Substitutions in a minibinder against a Cellulosilyticum hemerythrin-like protein

The target was a hemerythrin-like metal-binding protein from Cellulosilyticum.

Target sequence: MKWKSSYAIGVEAIDKQHERLFDISERIEELFLLPGHMDKFDEIVEIIEELKAYVIYHFNEEQQLMEKIQYPKYFSHLVEHQDFIEKINDFDLHELDHAQQQQLRELVDFIMTWLVEHVLEKDKAFATYCREKNM

Starting binder sequence: RRRRRRRIRRRIRRLARLFREAYGERIEWLEARGLSEEGVAELLALLTEEAIEERFERWMEEEGYDNEAAMADRMDDYFEAEIERARR

Computed backbone of the complex, before any changes:
């Protein structure tokens, strides 16, 4: 899934992290499109683990900022982030066999679709709150 | 039925603990929102674990919410509305 400038919320550090998530997802997508991607299964799993790790890092950064500025929707963000992390961790990538590459695609599509919806609805609301508080 | 209700109650207790940890013992956070000492005390009474659990349980009975994120969002909205009411 490709980054669009319309996804920017106006908080530079967070926007850079969002762009990084899209960059990682594009590397995965490029491997899926190559002829012989079945031979790249282990590489794809490694990059998906990188994506998952970066999601966790990104959520921690967001939550720290929201706590610092006493964001009224802080609790619902925490719960939303926890729910998502549990869902992506329910996939045991190391128990999939090489014929299950469609399941890897579905996971990446799930992650990126969720992130876009979260950014467009929840993170933009957060950025609006920051601007109203002159932050 | 009874097994499903036990699972739902465990989730409600978890949400209530998380909400109290996020907001419930931070009086400075509430005072920064412009409440008097009386307004803070009224809101703190709503933040007991039992009061929060009762609120989540009521919403599930009324609307069938079993999505933790949706219930958490509704709790934030409810609490914000109670803050505004207490300021008036």

Every structure and effect described here came from computational prediction, and none was measured.

When Phe19 to Asp in helix 1 and Asp76 to Tyr in helix 4 were introduced into the binder, predicted binding fell far below that of the reference (the best design so far, here the starting one). Phe19 had packed against target Phe75, while Asp76 had rested against target Lys73 and Phe75 and hydrogen-bonded to Ser76. The variant could not be placed reliably on the target. Either a charge beside an aromatic ring or the loss of hydrogen bonds could have been responsible.

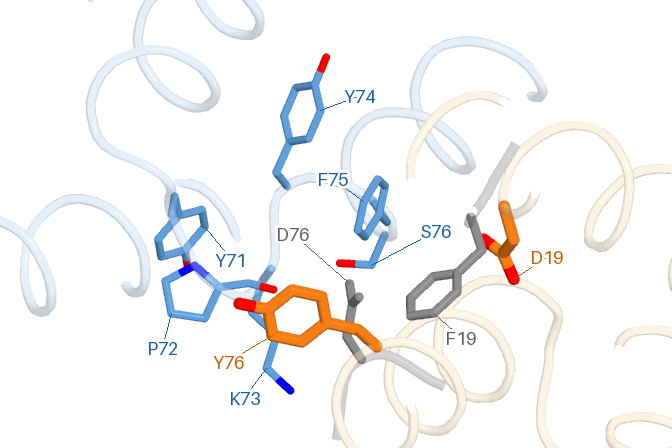
Binder Phe19 to Asp and Asp76 to Tyr near target Lys73, Phe75 and Ser76, with old side chains gray, new ones orange and target residues blue. In every panel, a dashed line is a polar contact in that particular model; the text counts only contacts that most of the models share.

The variant with Ala69 to Gly, in helix 4, had about the same predicted affinity as the reference. Neither residue made steady contact with the target, and the contacts that shifted elsewhere had no apparent net effect.

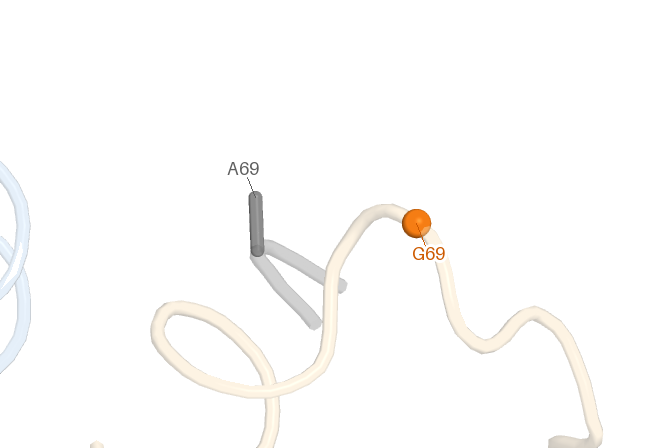
Binder Ala69 to Gly, with the old binder laid onto the new pose and no target residue close enough to draw.

Swapped into the reference, Ala32 to Ile in helix 1 left modelled binding essentially unaltered. Alanine had only grazed target Gln70, and the larger isoleucine found no lasting partner.

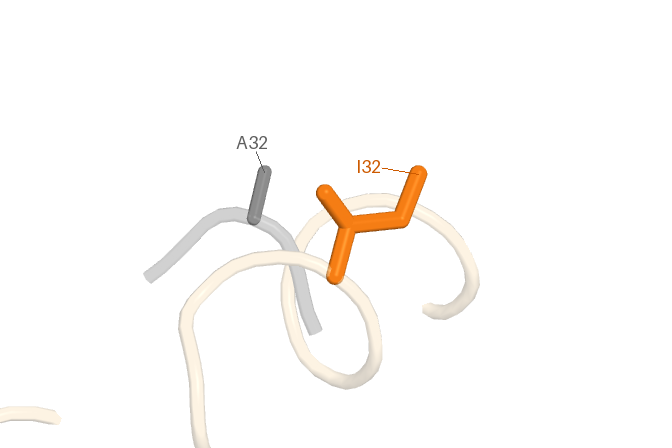
Binder Ala32 to Ile, with the old binder superimposed on the new pose and no target residue in range.

Where Phe19 to Leu was made alone, the binder's predicted affinity dropped. Leucine still packed against target Phe75, but binder Tyr23 lost its contact with target Tyr74. The broad aromatic ring probably fitted against Phe75 better than a smaller, branched side chain could.

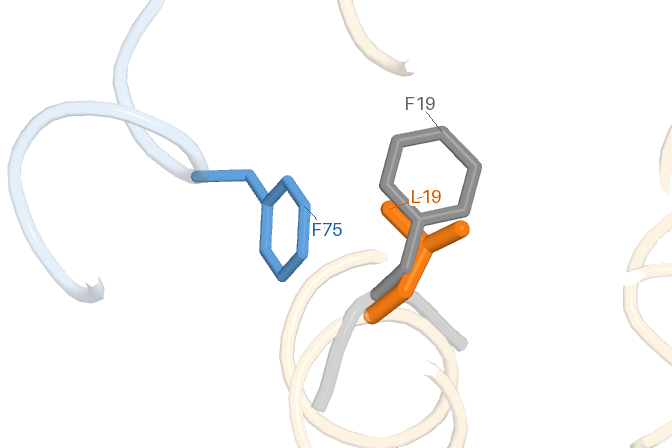
Binder Phe19 to Leu beside target Phe75.

When Ala72 to Thr was introduced into helix 4, computed binding stayed about the same. Threonine lay against target Phe75, Ser76 and Val79 just as alanine had, suggesting room for a slightly larger side chain but no reward for it.

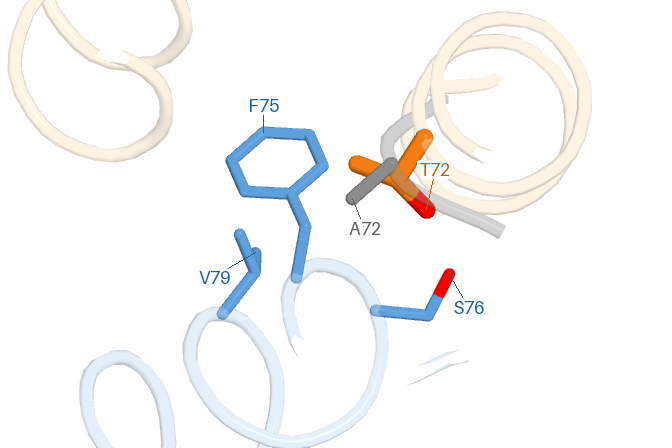
Binder Ala72 to Thr with target Phe75, Ser76 and Val79.

The variant carrying Glu68 to Ala, also in helix 4, was similar to the reference in predicted affinity. Glutamate had sat near the like charge of target Asp83, whereas alanine only brushed Val79 and Asp83. Any repulsion may have been weak, or its relief offset by binder Tyr23 losing contact with target Tyr74.

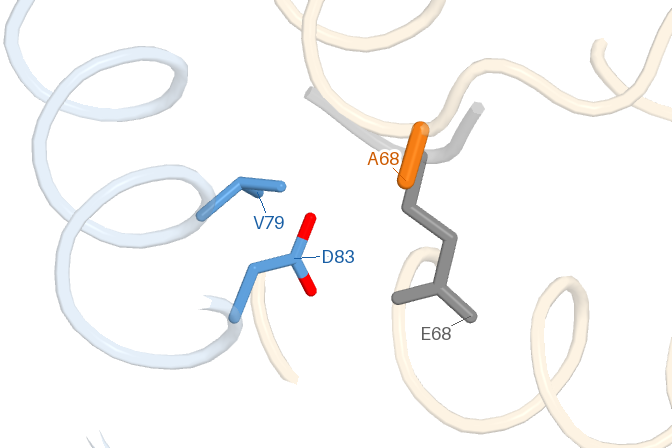
Binder Glu68 to Ala near target Val79 and Asp83.

Placed in the reference, Arg26 to Tyr in helix 1 made little difference to modelled binding. Arginine had packed against target Glu67 and formed a salt bridge with it, while tyrosine made no steady contact. That bridge apparently contributed little.

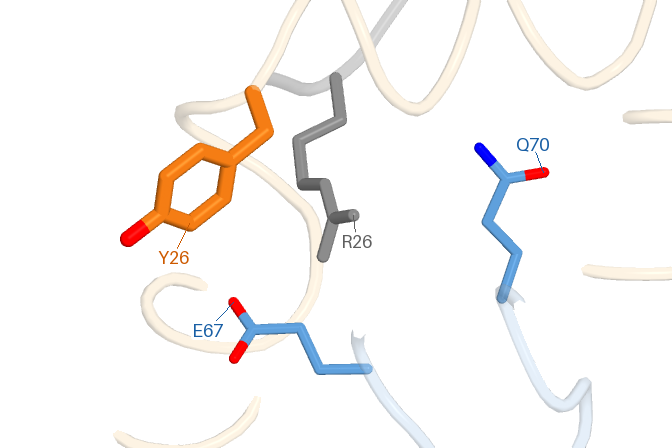
Binder Arg26 to Tyr near target Glu67 and Gln70.

Where Phe19 to Leu was combined with Ala22 to Arg in helix 1, predicted affinity declined. Leu19 stayed against target Phe75, and Arg22 kept alanine's contact with Tyr74 while also reaching Leu78. The leucine had produced a comparable decline alone, so arginine evidently did not rescue it.

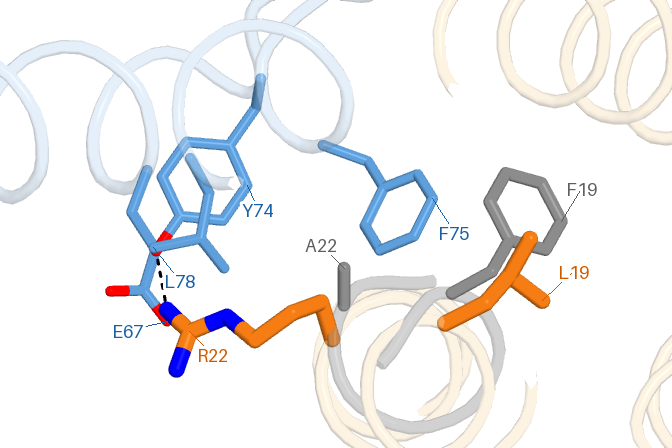
Binder Phe19 to Leu and Ala22 to Arg among target Glu67, Tyr74, Phe75 and Leu78.

When Trp29 to Arg in helix 1 and Glu61 to Arg in helix 3 were introduced, predicted binding weakened sharply, and no dependable pose emerged. Trp29 had packed against target Gln70, while Glu61 had no steady partner on the target. Losing the tryptophan may have mattered, as may adding positive charge to an arginine-rich binder, but the two substitutions were not separated.

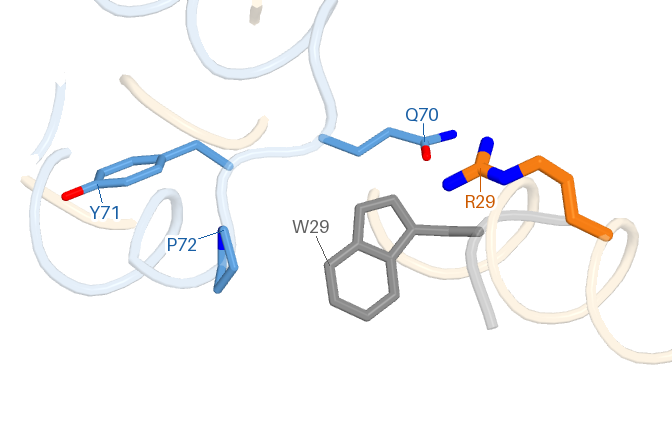
Binder Trp29 to Arg near target Gln70, Tyr71 and Pro72, with the variant laid onto the earlier design's pose.

The variant with Glu25 to Arg, in helix 1, had higher predicted affinity than the reference. Glutamate had made no steady target contact, whereas arginine packed against target Glu67 and formed a salt bridge with it. Binder Arg26 gave up its own bridge to Glu67, and Tyr23 its contact with target Tyr74. Replacing a negative charge with a positive one near this acidic residue probably explained the gain. This variant became the reference.

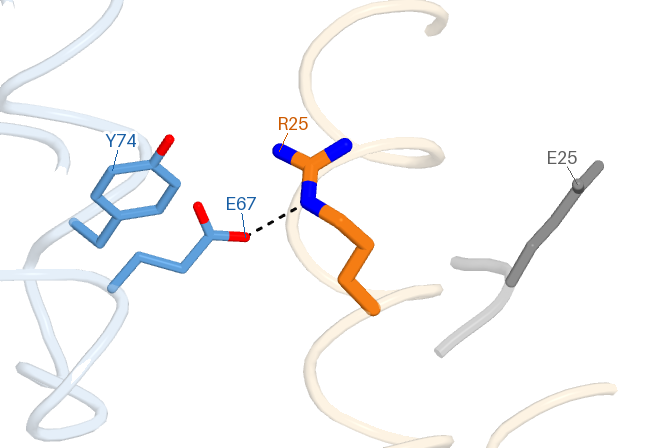
Binder Glu25 to Arg near target Glu67 and Tyr74, with the old binder laid onto the new pose.

Swapped into the new reference, Arg25 to Tyr and Asp76 to Tyr together severely impaired modelled binding. Tyr25 lost the link to target Glu67. Tyr76 packed against target Pro72 in place of aspartate's contacts with Lys73, Phe75 and Ser76, and neighbouring binder Asp77 lost its salt bridge to Lys73. Both sites gave up polar interactions, so neither could be assigned the whole loss.

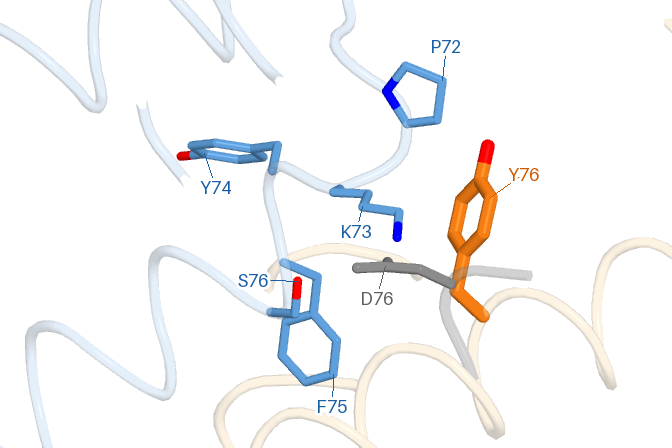
Binder Asp76 to Tyr beside target Pro72, Lys73, Phe75 and Ser76.

Where Asp76 to Leu was the only substitution, predicted affinity fell steeply, and the complex no longer had a reliable pose. Leucine is close to aspartate in size, but its side chain cannot accept hydrogen bonds. The bonds to target Ser76, including its backbone, therefore looked central to the interface, consistent with both variants containing Tyr76.

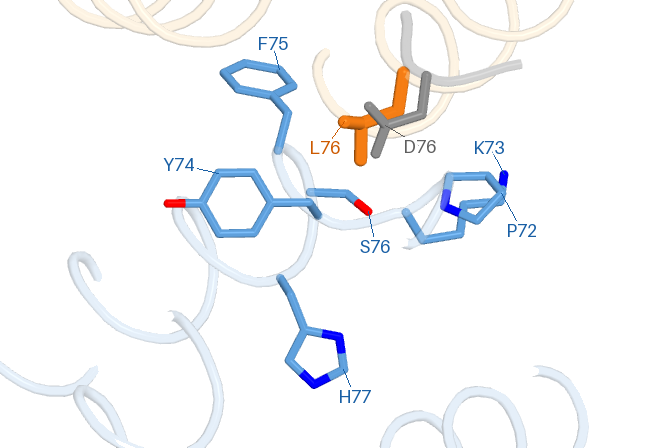
Binder Asp76 to Leu near target Lys73, Phe75 and Ser76, with the variant superimposed on the earlier design's pose.

When Phe56 to Leu in helix 3 and Asp73 to Asn in helix 4 were introduced, computed binding weakened. Phe56 had packed against target Phe75, which leucine no longer steadily reached. Asp73 had held target Lys73 through a salt bridge and a backbone hydrogen bond, while neutral asparagine only skimmed Lys73 and Ser76. Either loss could have accounted for the result.

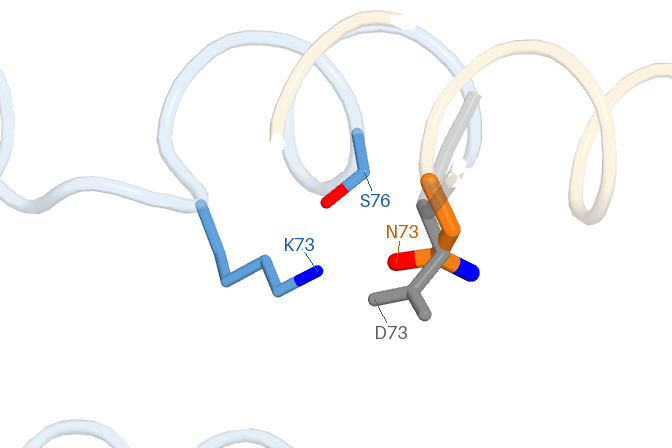
Binder Asp73 to Asn near target Lys73 and Ser76.

The variant with Asp77 to Tyr, in helix 4, had much lower predicted affinity than the reference. The salt bridge to target Lys73 disappeared, and tyrosine made no steady contact in its place. Binder Tyr23 also lost a hydrogen bond to the backbone of target Pro72, and Phe56 came away from target Phe75, suggesting that the acid had helped seat the wider interface.

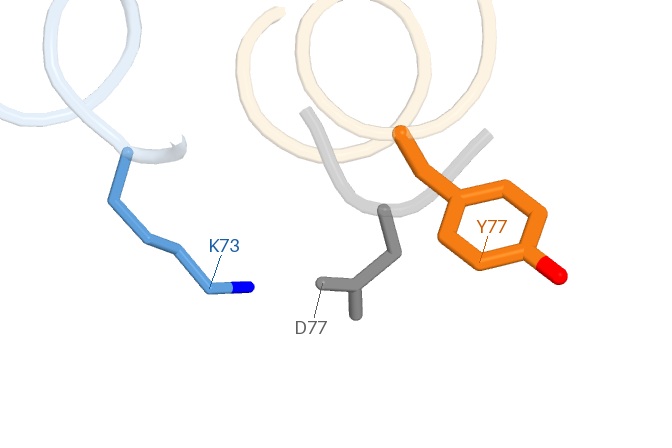
Binder Asp77 to Tyr near target Lys73.

Placed together in the reference, Ala22 to Val in helix 1 and Trp59 to Thr in helix 3 boosted modelled binding. Valine packed against target Tyr74 as alanine had, and binder Leu18 gained contact with target Leu78. Neither residue at position 59 touched the target steadily. Valine may have filled the hydrophobic surface better, or removing tryptophan may have let the helices settle differently, but neither was tested alone. Both substitutions were carried into the new reference.

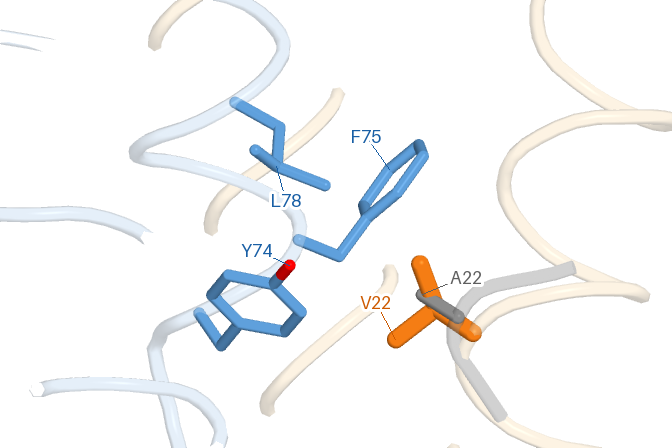
Binder Ala22 to Val beside target Tyr74, Phe75 and Leu78.

Where Asp73 to Ser was made, predicted affinity was preserved, and the reference was kept. Serine replaced the salt bridge to target Lys73 with hydrogen bonds to the same residue, and binder Arg11 gained a bridge to target Asp83. A charge at position 73 thus seemed dispensable, perhaps provided that hydrogen bonding continued, which it had not in the Asn73 variant.

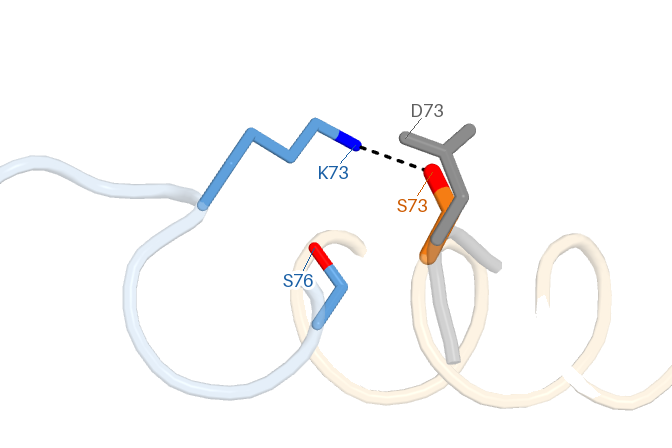
Binder Asp73 to Ser near target Lys73 and Ser76.

The best design carried Ala22 to Val, Glu25 to Arg and Trp59 to Thr. It had a confidently modelled interface and was predicted to bind far better than the starting binder.

Final binder sequence: RRRRRRRIRRRIRRLARLFREVYGRRIEWLEARGLSEEGVAELLALLTEEAIEERFERTMEEEGYDNEAAMADRMDDYFEAEIERARR

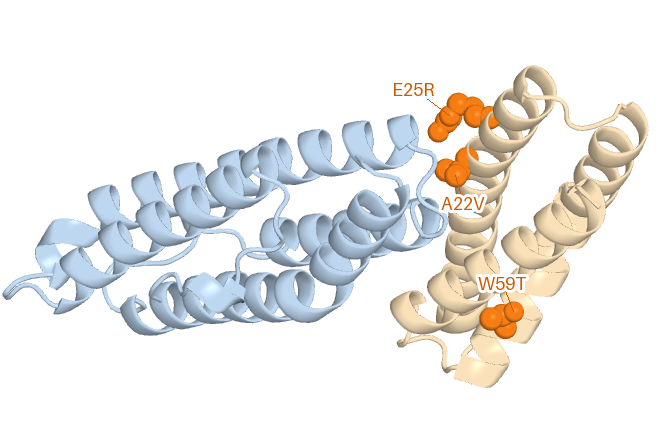
The final complex, with the target pale blue, the binder pale orange and side chains that differ from the start as orange spheres.

Overall, the predictions favored hydrophobic packing around target Phe75, flanked by matched polar partners. Binder Leu18, Phe19, Phe56 and Ala72 surrounded that ring, with phenylalanine preferred to leucine at position 19. Aspartate was favored at binder position 76, for hydrogen bonds to target Ser76, and at 77, for the salt bridge to target Lys73. Arginine suited binder position 25, opposite target Glu67. Val22, against target Tyr74, was supported only together with Thr59, and the case for keeping Phe56 and Trp29 likewise rested on paired substitutions.

The predictions argued most strongly against replacing binder Asp76 or Asp77 with hydrophobic or aromatic side chains. Binder positions 26, 32, 68, 69 and 72 tolerated the substitutions tried, as position 73 did serine, but none of these brought a predicted gain.